Engineer: The target is a GCN5 family acetyltransferase from Bacteroidota: MEYSIRNCELADLPKLVLLCQKHAAFEKADFSIAGKEEALKKALFNEKQKLNCLVVATTDTIVGYASYTFDYSTWDAADFMYMDCLFLEEEVRSFGIGELLIDRLNQIAVEKECANIQWQTPQFNERAIKFYNRIGAKGKDKVRFTLPL

The starting minibinder is: GSERHIEGLKRLLARYVPDGELRERAARAALADPKGRRAFLRVLYRGFKAREDTSNKEELAFIRQSRELSRALVAVQENPEALQDFLDRVLAQ

Predicted structure:
Amino acid sequence: MEYSIRNCELADLPKLVLLCQKHAAFEKADFSIAGKEEALKKALFNEKQKLNCLVVATTDTIVGYASYTFDYSTWDAADFMYMDCLFLEEEVRSFGIGELLIDRLNQIAVEKECANIQWQTPQFNERAIKFYNRIGAKGKDKVRFTLPL
Amino acid sequence: GSERHIEGLKRLLARYVPDGELRERAARAALADPKGRRAFLRVLYRGFKAREDTSNKEELAFIRQSRELSRALVAVQENPEALQDFLDRVLAQ
């Protein structure tokens, strides 16, 4: 199968929003599509960029994405990369592309002098946890709090 | 041992990094500790990124090679032959 891993481009946004919708449905989460294309356009492409996104592209479309940000750890006294999302269409999941996306994120994190890459997955997602352990990530239990504003 | 690895790592860097003093420092750092390993990989990745006209095939190959290299560097004390085998294969290409 022919594919590339590249930065998300403006033309990808309509399909990217659809991939996000599929990702949320797969995790049984709500996702409102309204306004997301314009919001992601600003987050990805404005001069004060807030979000980064790699896509898995075939000839005519994209079939997956990985979004990430950078932040600073007080205790490490260093930057780290935060992987916000990782999602592939079902038909491309058996080709090792998920690991390759994480390998590309690793390269970017090293180039940016990050100390590590951090992300979260729901505790019930045993398949993802096994995958992440297999590639060498170490999980730790934490409680995620959200304070509504 | 160690000097043969350093020479192989320098030759690998020479594909992407013209500065010989940087190649020497990075190759030696790669075998010293985890911080040195990351510094070496950073030099390698930035060198590759600076290339013009890199094909998609070359990019995907580089990503896969970088994973293998990183693992060989992590394991160099327990399995120094894996790093040398990797270097021999890649440098023959």

Analyst: All structures and binding outcomes here are computer predictions, not measurements.

Engineer: The first step changes the binder's arginine 67 to histidine, in helix 4. What happens?

Analyst: Computed binding goes down. Arg67 forms salt bridges with the target's Glu99 and Asp103, whereas the shorter, mostly neutral histidine reaches only Asp103, with a hydrogen bond. Binder Arg71 also trades its bridge to Glu99 for a hydrogen bond to the backbone of target Ile135. The starting design, which stays the incumbent, seems to rely on this charge pairing.

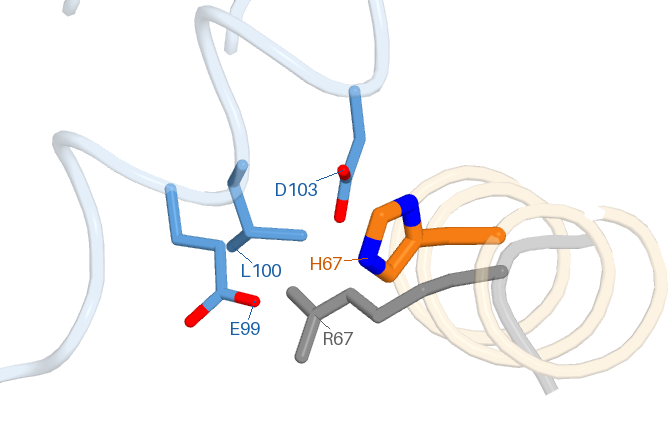
Arginine 67 to histidine near target Glu99, Leu100 and Asp103, with the old side chain gray, the new one orange and target residues blue. The close-ups each come from a single predicted structure, whose polar contacts are dashed; the text follows the consensus of the predictions, so the two can differ.

Engineer: And arginine 67 to lysine?

Analyst: That is expected to hurt badly. Lysine keeps the positive charge, yet the binder can no longer be placed reliably on the target. In this design, arginine's broad, forked tip may span the two acidic groups in a way a single amine cannot.

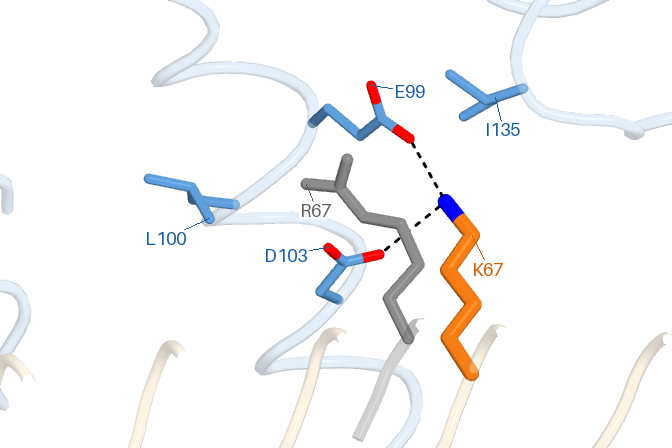
Arginine 67 to lysine, with target Glu99, Leu100, Asp103 and Ile135.

Engineer: What about arginine 67 to glycine?

Analyst: Computed binding falls sharply, again without a dependable binding arrangement. Glycine has no side chain to replace the salt bridges, and the starting design's other contacts apparently cannot compensate.

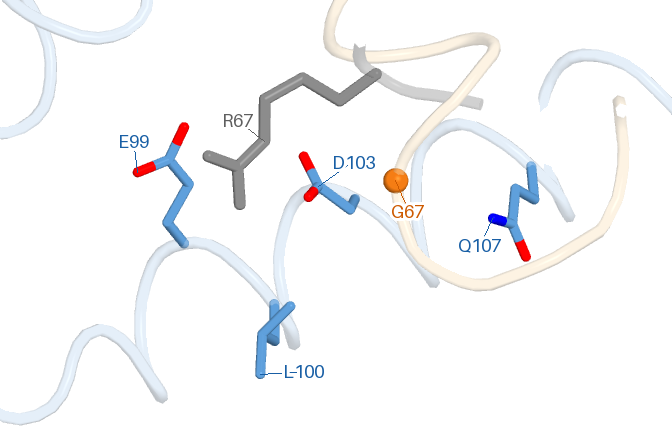
Arginine 67 to glycine, with target Glu99, Leu100, Asp103 and Gln107.

Engineer: This step pairs histidine 5 to leucine, in helix 1, with serine 66 to phenylalanine, in helix 4.

Analyst: The pair is predicted to be helpful, and both edits enter the incumbent. Position 5 has no lasting target contact before or after. At 66, a hydrogen bond to target Gln107 gives way to a ring lying against that residue. Binder Glu59 gains a salt bridge to target Arg104, while binder Tyr45 leaves target Val110 and binder Arg46 loses its bridge to target Glu113. The ring's larger surface is a plausible cause, but neither edit is seen alone.

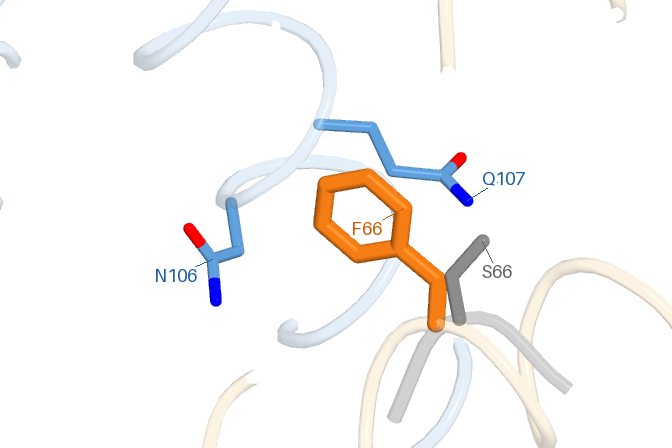
Serine 66 to phenylalanine beside target Asn106 and Gln107.

Engineer: How about glutamate 59 to glutamine, in helix 4, with valine 90 to alanine, in helix 5?

Analyst: Together they are expected to hurt, so neither is kept. Neutral glutamine loses the salt bridge to target Arg104 and only grazes target Leu100, and the binder sits differently. Position 90 makes no consistent target contact, though a smaller side chain could alter the binder's own packing. Either edit might be responsible.

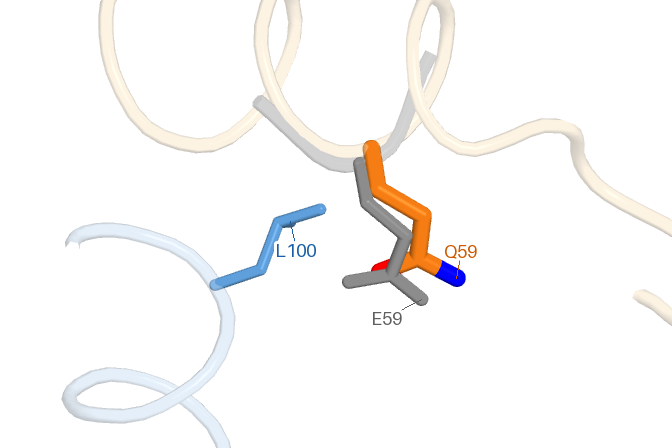
Glutamate 59 to glutamine near target Leu100, with the old binder laid onto the new pose.

Engineer: What does serine 70 to asparagine do in helix 4?

Analyst: Computed binding is about level, and the incumbent keeps serine. Ser70 has no regular partner in this design, and the longer asparagine just brushes target Asn106, probably too lightly to matter. Binder Lys49 loses its salt bridge to target Glu111 and approaches the similarly charged target Arg104, without evident net cost.

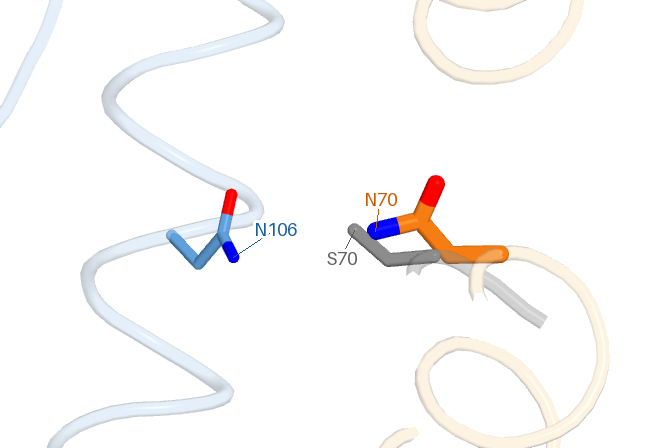
Serine 70 to asparagine beside target Asn106.

Engineer: Next is arginine 67 to glycine, now on the incumbent carrying Leu5 and Phe66.

Analyst: Computed binding goes up greatly, and Gly67 is carried forward. Position 67 gives up both salt bridges and only skims target Asp103. Elsewhere, binder Arg42 gains a hydrogen bond to the backbone of target Val110, binder Tyr45 gains one to target Arg104, and Phe66 extends onto target Asn106. Binder Lys49 and Glu59 lose their salt bridges.

The same edit is predicted to be very harmful in the starting design, so its effect depends on the edits at 5 and 66. Perhaps, once Phe66 provides an anchor, removing its bulky neighbor lets the helices settle into a better fit.

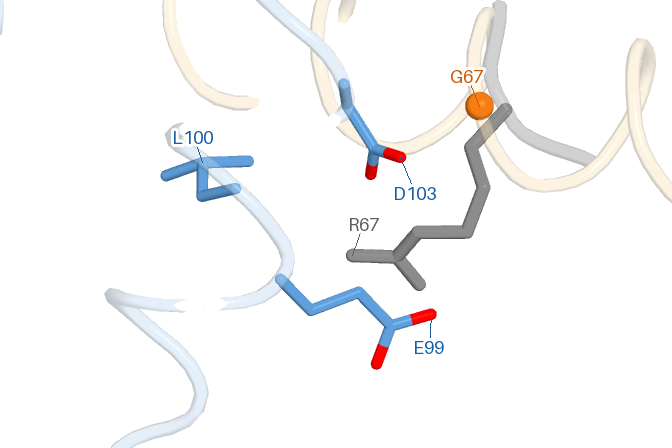
Arginine 67 to glycine, with target Glu99, Leu100 and Asp103.

Engineer: What follows from arginine 42 to tyrosine, in helix 3, plus asparagine 56 to methionine, in helix 4?

Analyst: They are predicted to be very harmful and are dropped. Tyr42 still meets target Val110 and Glu111 but loses target Glu113 and the hydrogen bond to Val110's backbone. Met56 stays against target Ser4 but lacks the amide that bonded to the backbone of target Tyr3. Losing these backbone bonds may explain the fall, despite a new hydrogen bond from binder Tyr45 to Glu111, though each edit's share is unknown.

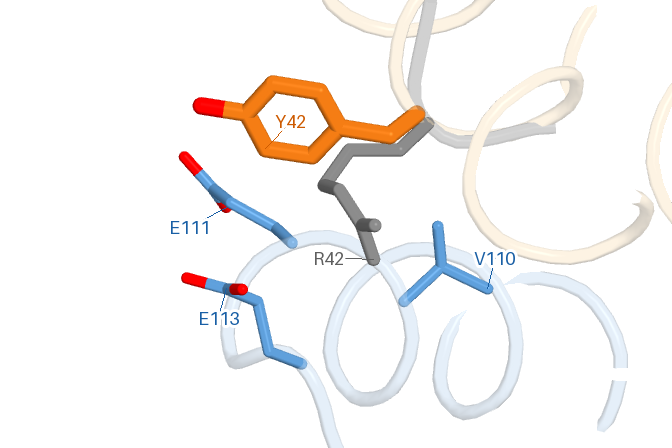
Arginine 42 to tyrosine, with target Val110, Glu111 and Glu113.

Engineer: And arginine 71 to leucine, in helix 4?

Analyst: It is expected to hurt, so arginine stays. Arg71 bridges to target Glu99 and Asp103 and rests against target Ile135. Leucine cannot pair with the acids and makes only glancing contact with target Ile135 and Gly136. With Arg67 gone, Arg71 is likely the main partner for this acidic patch. Meanwhile, the salt bridge to target Glu111 passes from binder Arg46 to Lys49.

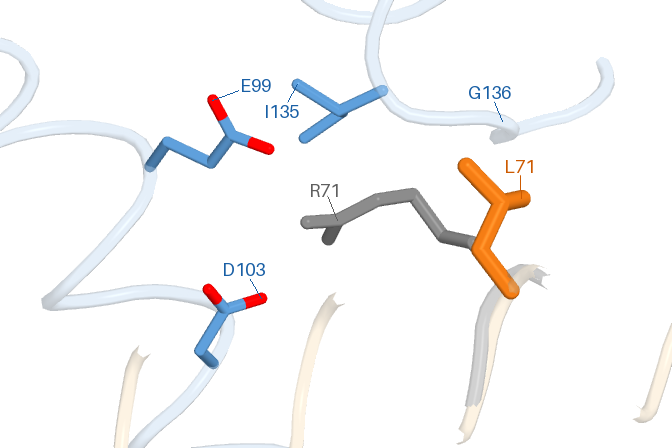
Arginine 71 to leucine, with target Glu99, Asp103, Ile135 and Gly136.

Engineer: How does alanine 50 to glutamate fare, in helix 3?

Analyst: It is predicted to be harmless but no improvement, and is not kept. Neither residue engages the target steadily. Binder Arg46 gains a hydrogen bond to the backbone of target Glu111, and binder Lys49 a salt bridge to its side chain, but these bring no computed benefit.

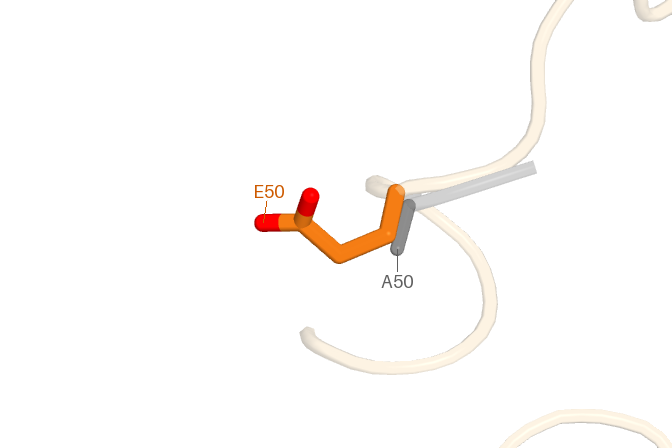
Alanine 50 to glutamate, with no target residue close enough to draw.

Engineer: Now two edits in helix 4: asparagine 56 to aspartate and phenylalanine 66 to tyrosine.

Analyst: Computed binding drops steeply, and the incumbent stands. Asp56 remains beside target Ser4 but loses the backbone bond to target Tyr3, possibly because aspartate lacks asparagine's hydrogen bond donor. The more polar Tyr66 gains a hydrogen bond to target Asn106 but leaves the hydrophobic target Val110. Both edits tried at 56 lose the same bond, which is suggestive, but each comes with a second edit.

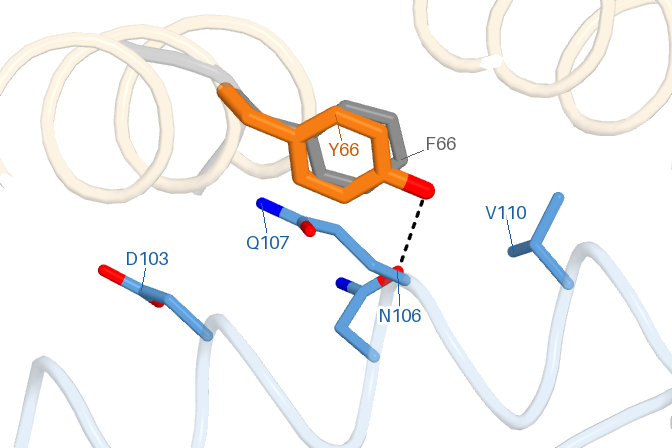
Phenylalanine 66 to tyrosine, with target Asp103, Asn106, Gln107 and Val110.

Engineer: What about tyrosine 45 to histidine, in helix 3?

Analyst: It is expected to make little difference, so tyrosine remains. The smaller ring still lies against target Gln107, while giving up the hydrogen bond to target Arg104 and the contact with target Glu111. Those two interactions therefore look dispensable.

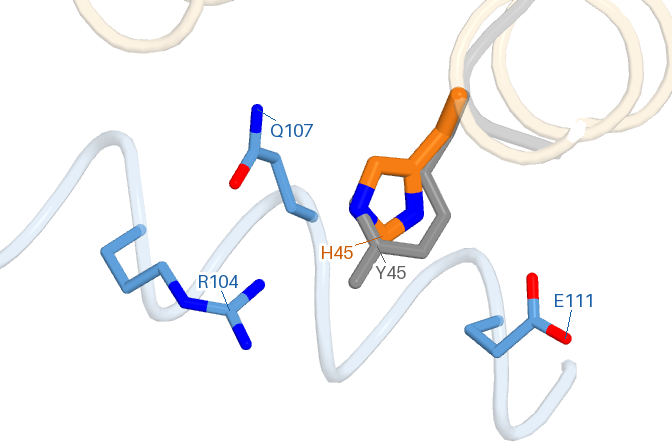
Tyrosine 45 to histidine, with target Arg104, Gln107 and Glu111.

Engineer: And leucine 60 to isoleucine, in helix 4?

Analyst: Computed binding hardly moves, and leucine is retained. Leu60 nestles among target Tyr3, Ile5 and Leu100. Isoleucine branches closer to the backbone and loses Ile5, but covering the other two with a similarly sized hydrophobic side chain appears sufficient.

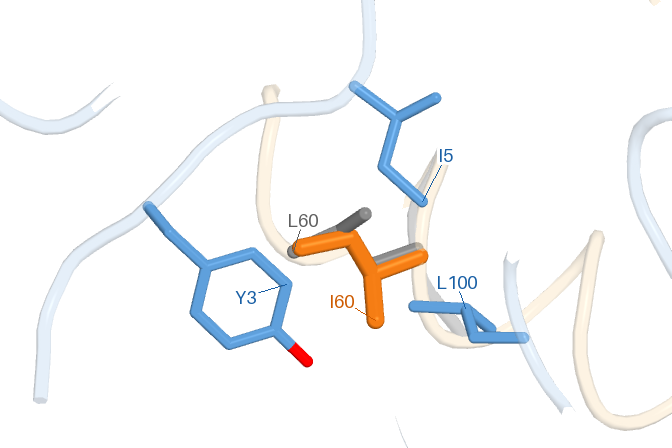
Leucine 60 to isoleucine among target Tyr3, Ile5 and Leu100.

Engineer: This step takes arginine 38 to phenylalanine and arginine 42 to threonine, both in helix 3.

Analyst: The combination is expected to hurt greatly and is discarded. Position 38 shifts from target Ala115 to target Val110. The short Thr42 scarcely reaches Val110, losing the backbone bond and the contacts with target Glu111 and Glu113. Binder Arg46 also loses its salt bridge to Glu111. Removing two long, positive side chains near these acids probably suits the surface poorly, although their effects cannot be separated.

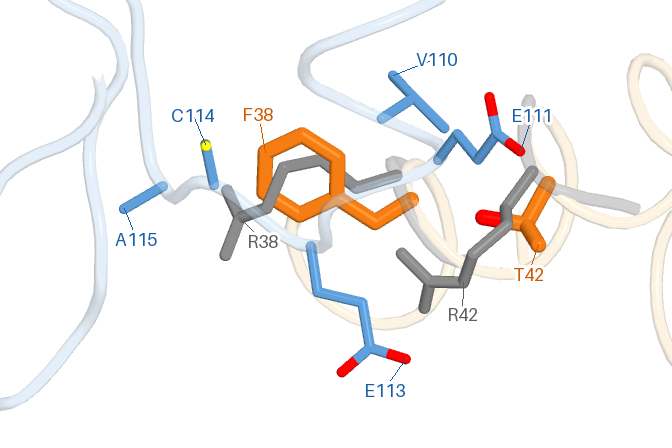
Arginine 38 to phenylalanine and arginine 42 to threonine, with target Val110, Glu111, Glu113, Cys114 and Ala115.

Engineer: What about arginine 42 to asparagine together with glycine 67 to asparagine?

Analyst: That is predicted to be highly harmful, and neither edit is adopted. The binder's placement becomes too uncertain for contacts to explain the result. Asparagine may lack the reach and charge needed at 42, or may crowd the interface at 67.

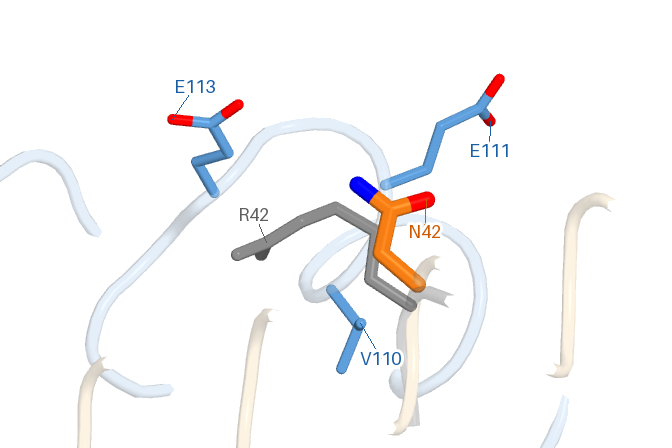
Arginine 42 to asparagine, with target Val110, Glu111 and Glu113.

Engineer: Which design comes out best overall?

Analyst: The one combining histidine 5 to leucine, serine 66 to phenylalanine and arginine 67 to glycine. Its computed binding is far above the start's, and its interface is predicted with confidence.

Its sequence is: GSERLIEGLKRLLARYVPDGELRERAARAALADPKGRRAFLRVLYRGFKAREDTSNKEELAFIRQFGELSRALVAVQENPEALQDFLDRVLAQ

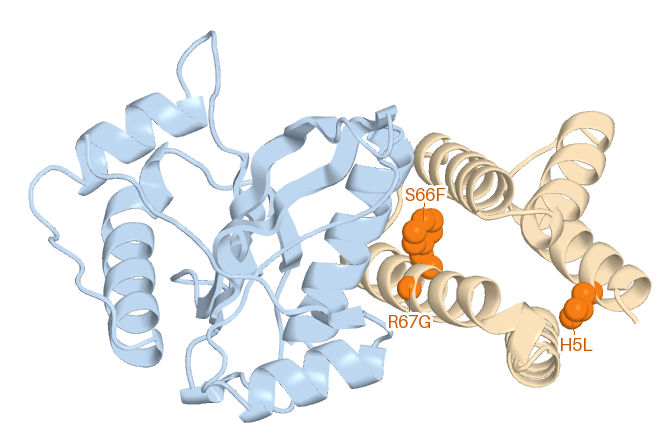
The final complex, with the target pale blue, the binder pale orange and side chains that differ from the start as orange spheres.

Engineer: So what does this target want from a binder?

Analyst: The predictions favor a hydrophobic center with polar and positive edges, presented by helices 3 and 4. In the center, binder position 60 takes leucine or isoleucine against target Tyr3 and Leu100, and binder Phe66 covers target Asn106, Gln107 and Val110. Binder Ile63 and Arg64 also lie against Leu100, though no step tests them.

At the edges, they favor binder Arg71 facing target Glu99 and Asp103, and binder Arg42 reaching the backbone of target Val110, with binder Arg46 paired to target Glu111. Binder Asn56 supplies an amide for the backbone of target Tyr3. The evidence for 42, 56 and 66 comes only from paired edits. Position 45 accepts tyrosine or histidine, and 50 and 70 tolerate the edits tried.

The predictions argue against removing the edge arginines at 42 and 71 or giving up the hydrogen bonds to the target's backbone. At 67 they favor arginine in the starting design but glycine once Leu5 and Phe66 are present, so avoid judging that position apart from the rest of the binder.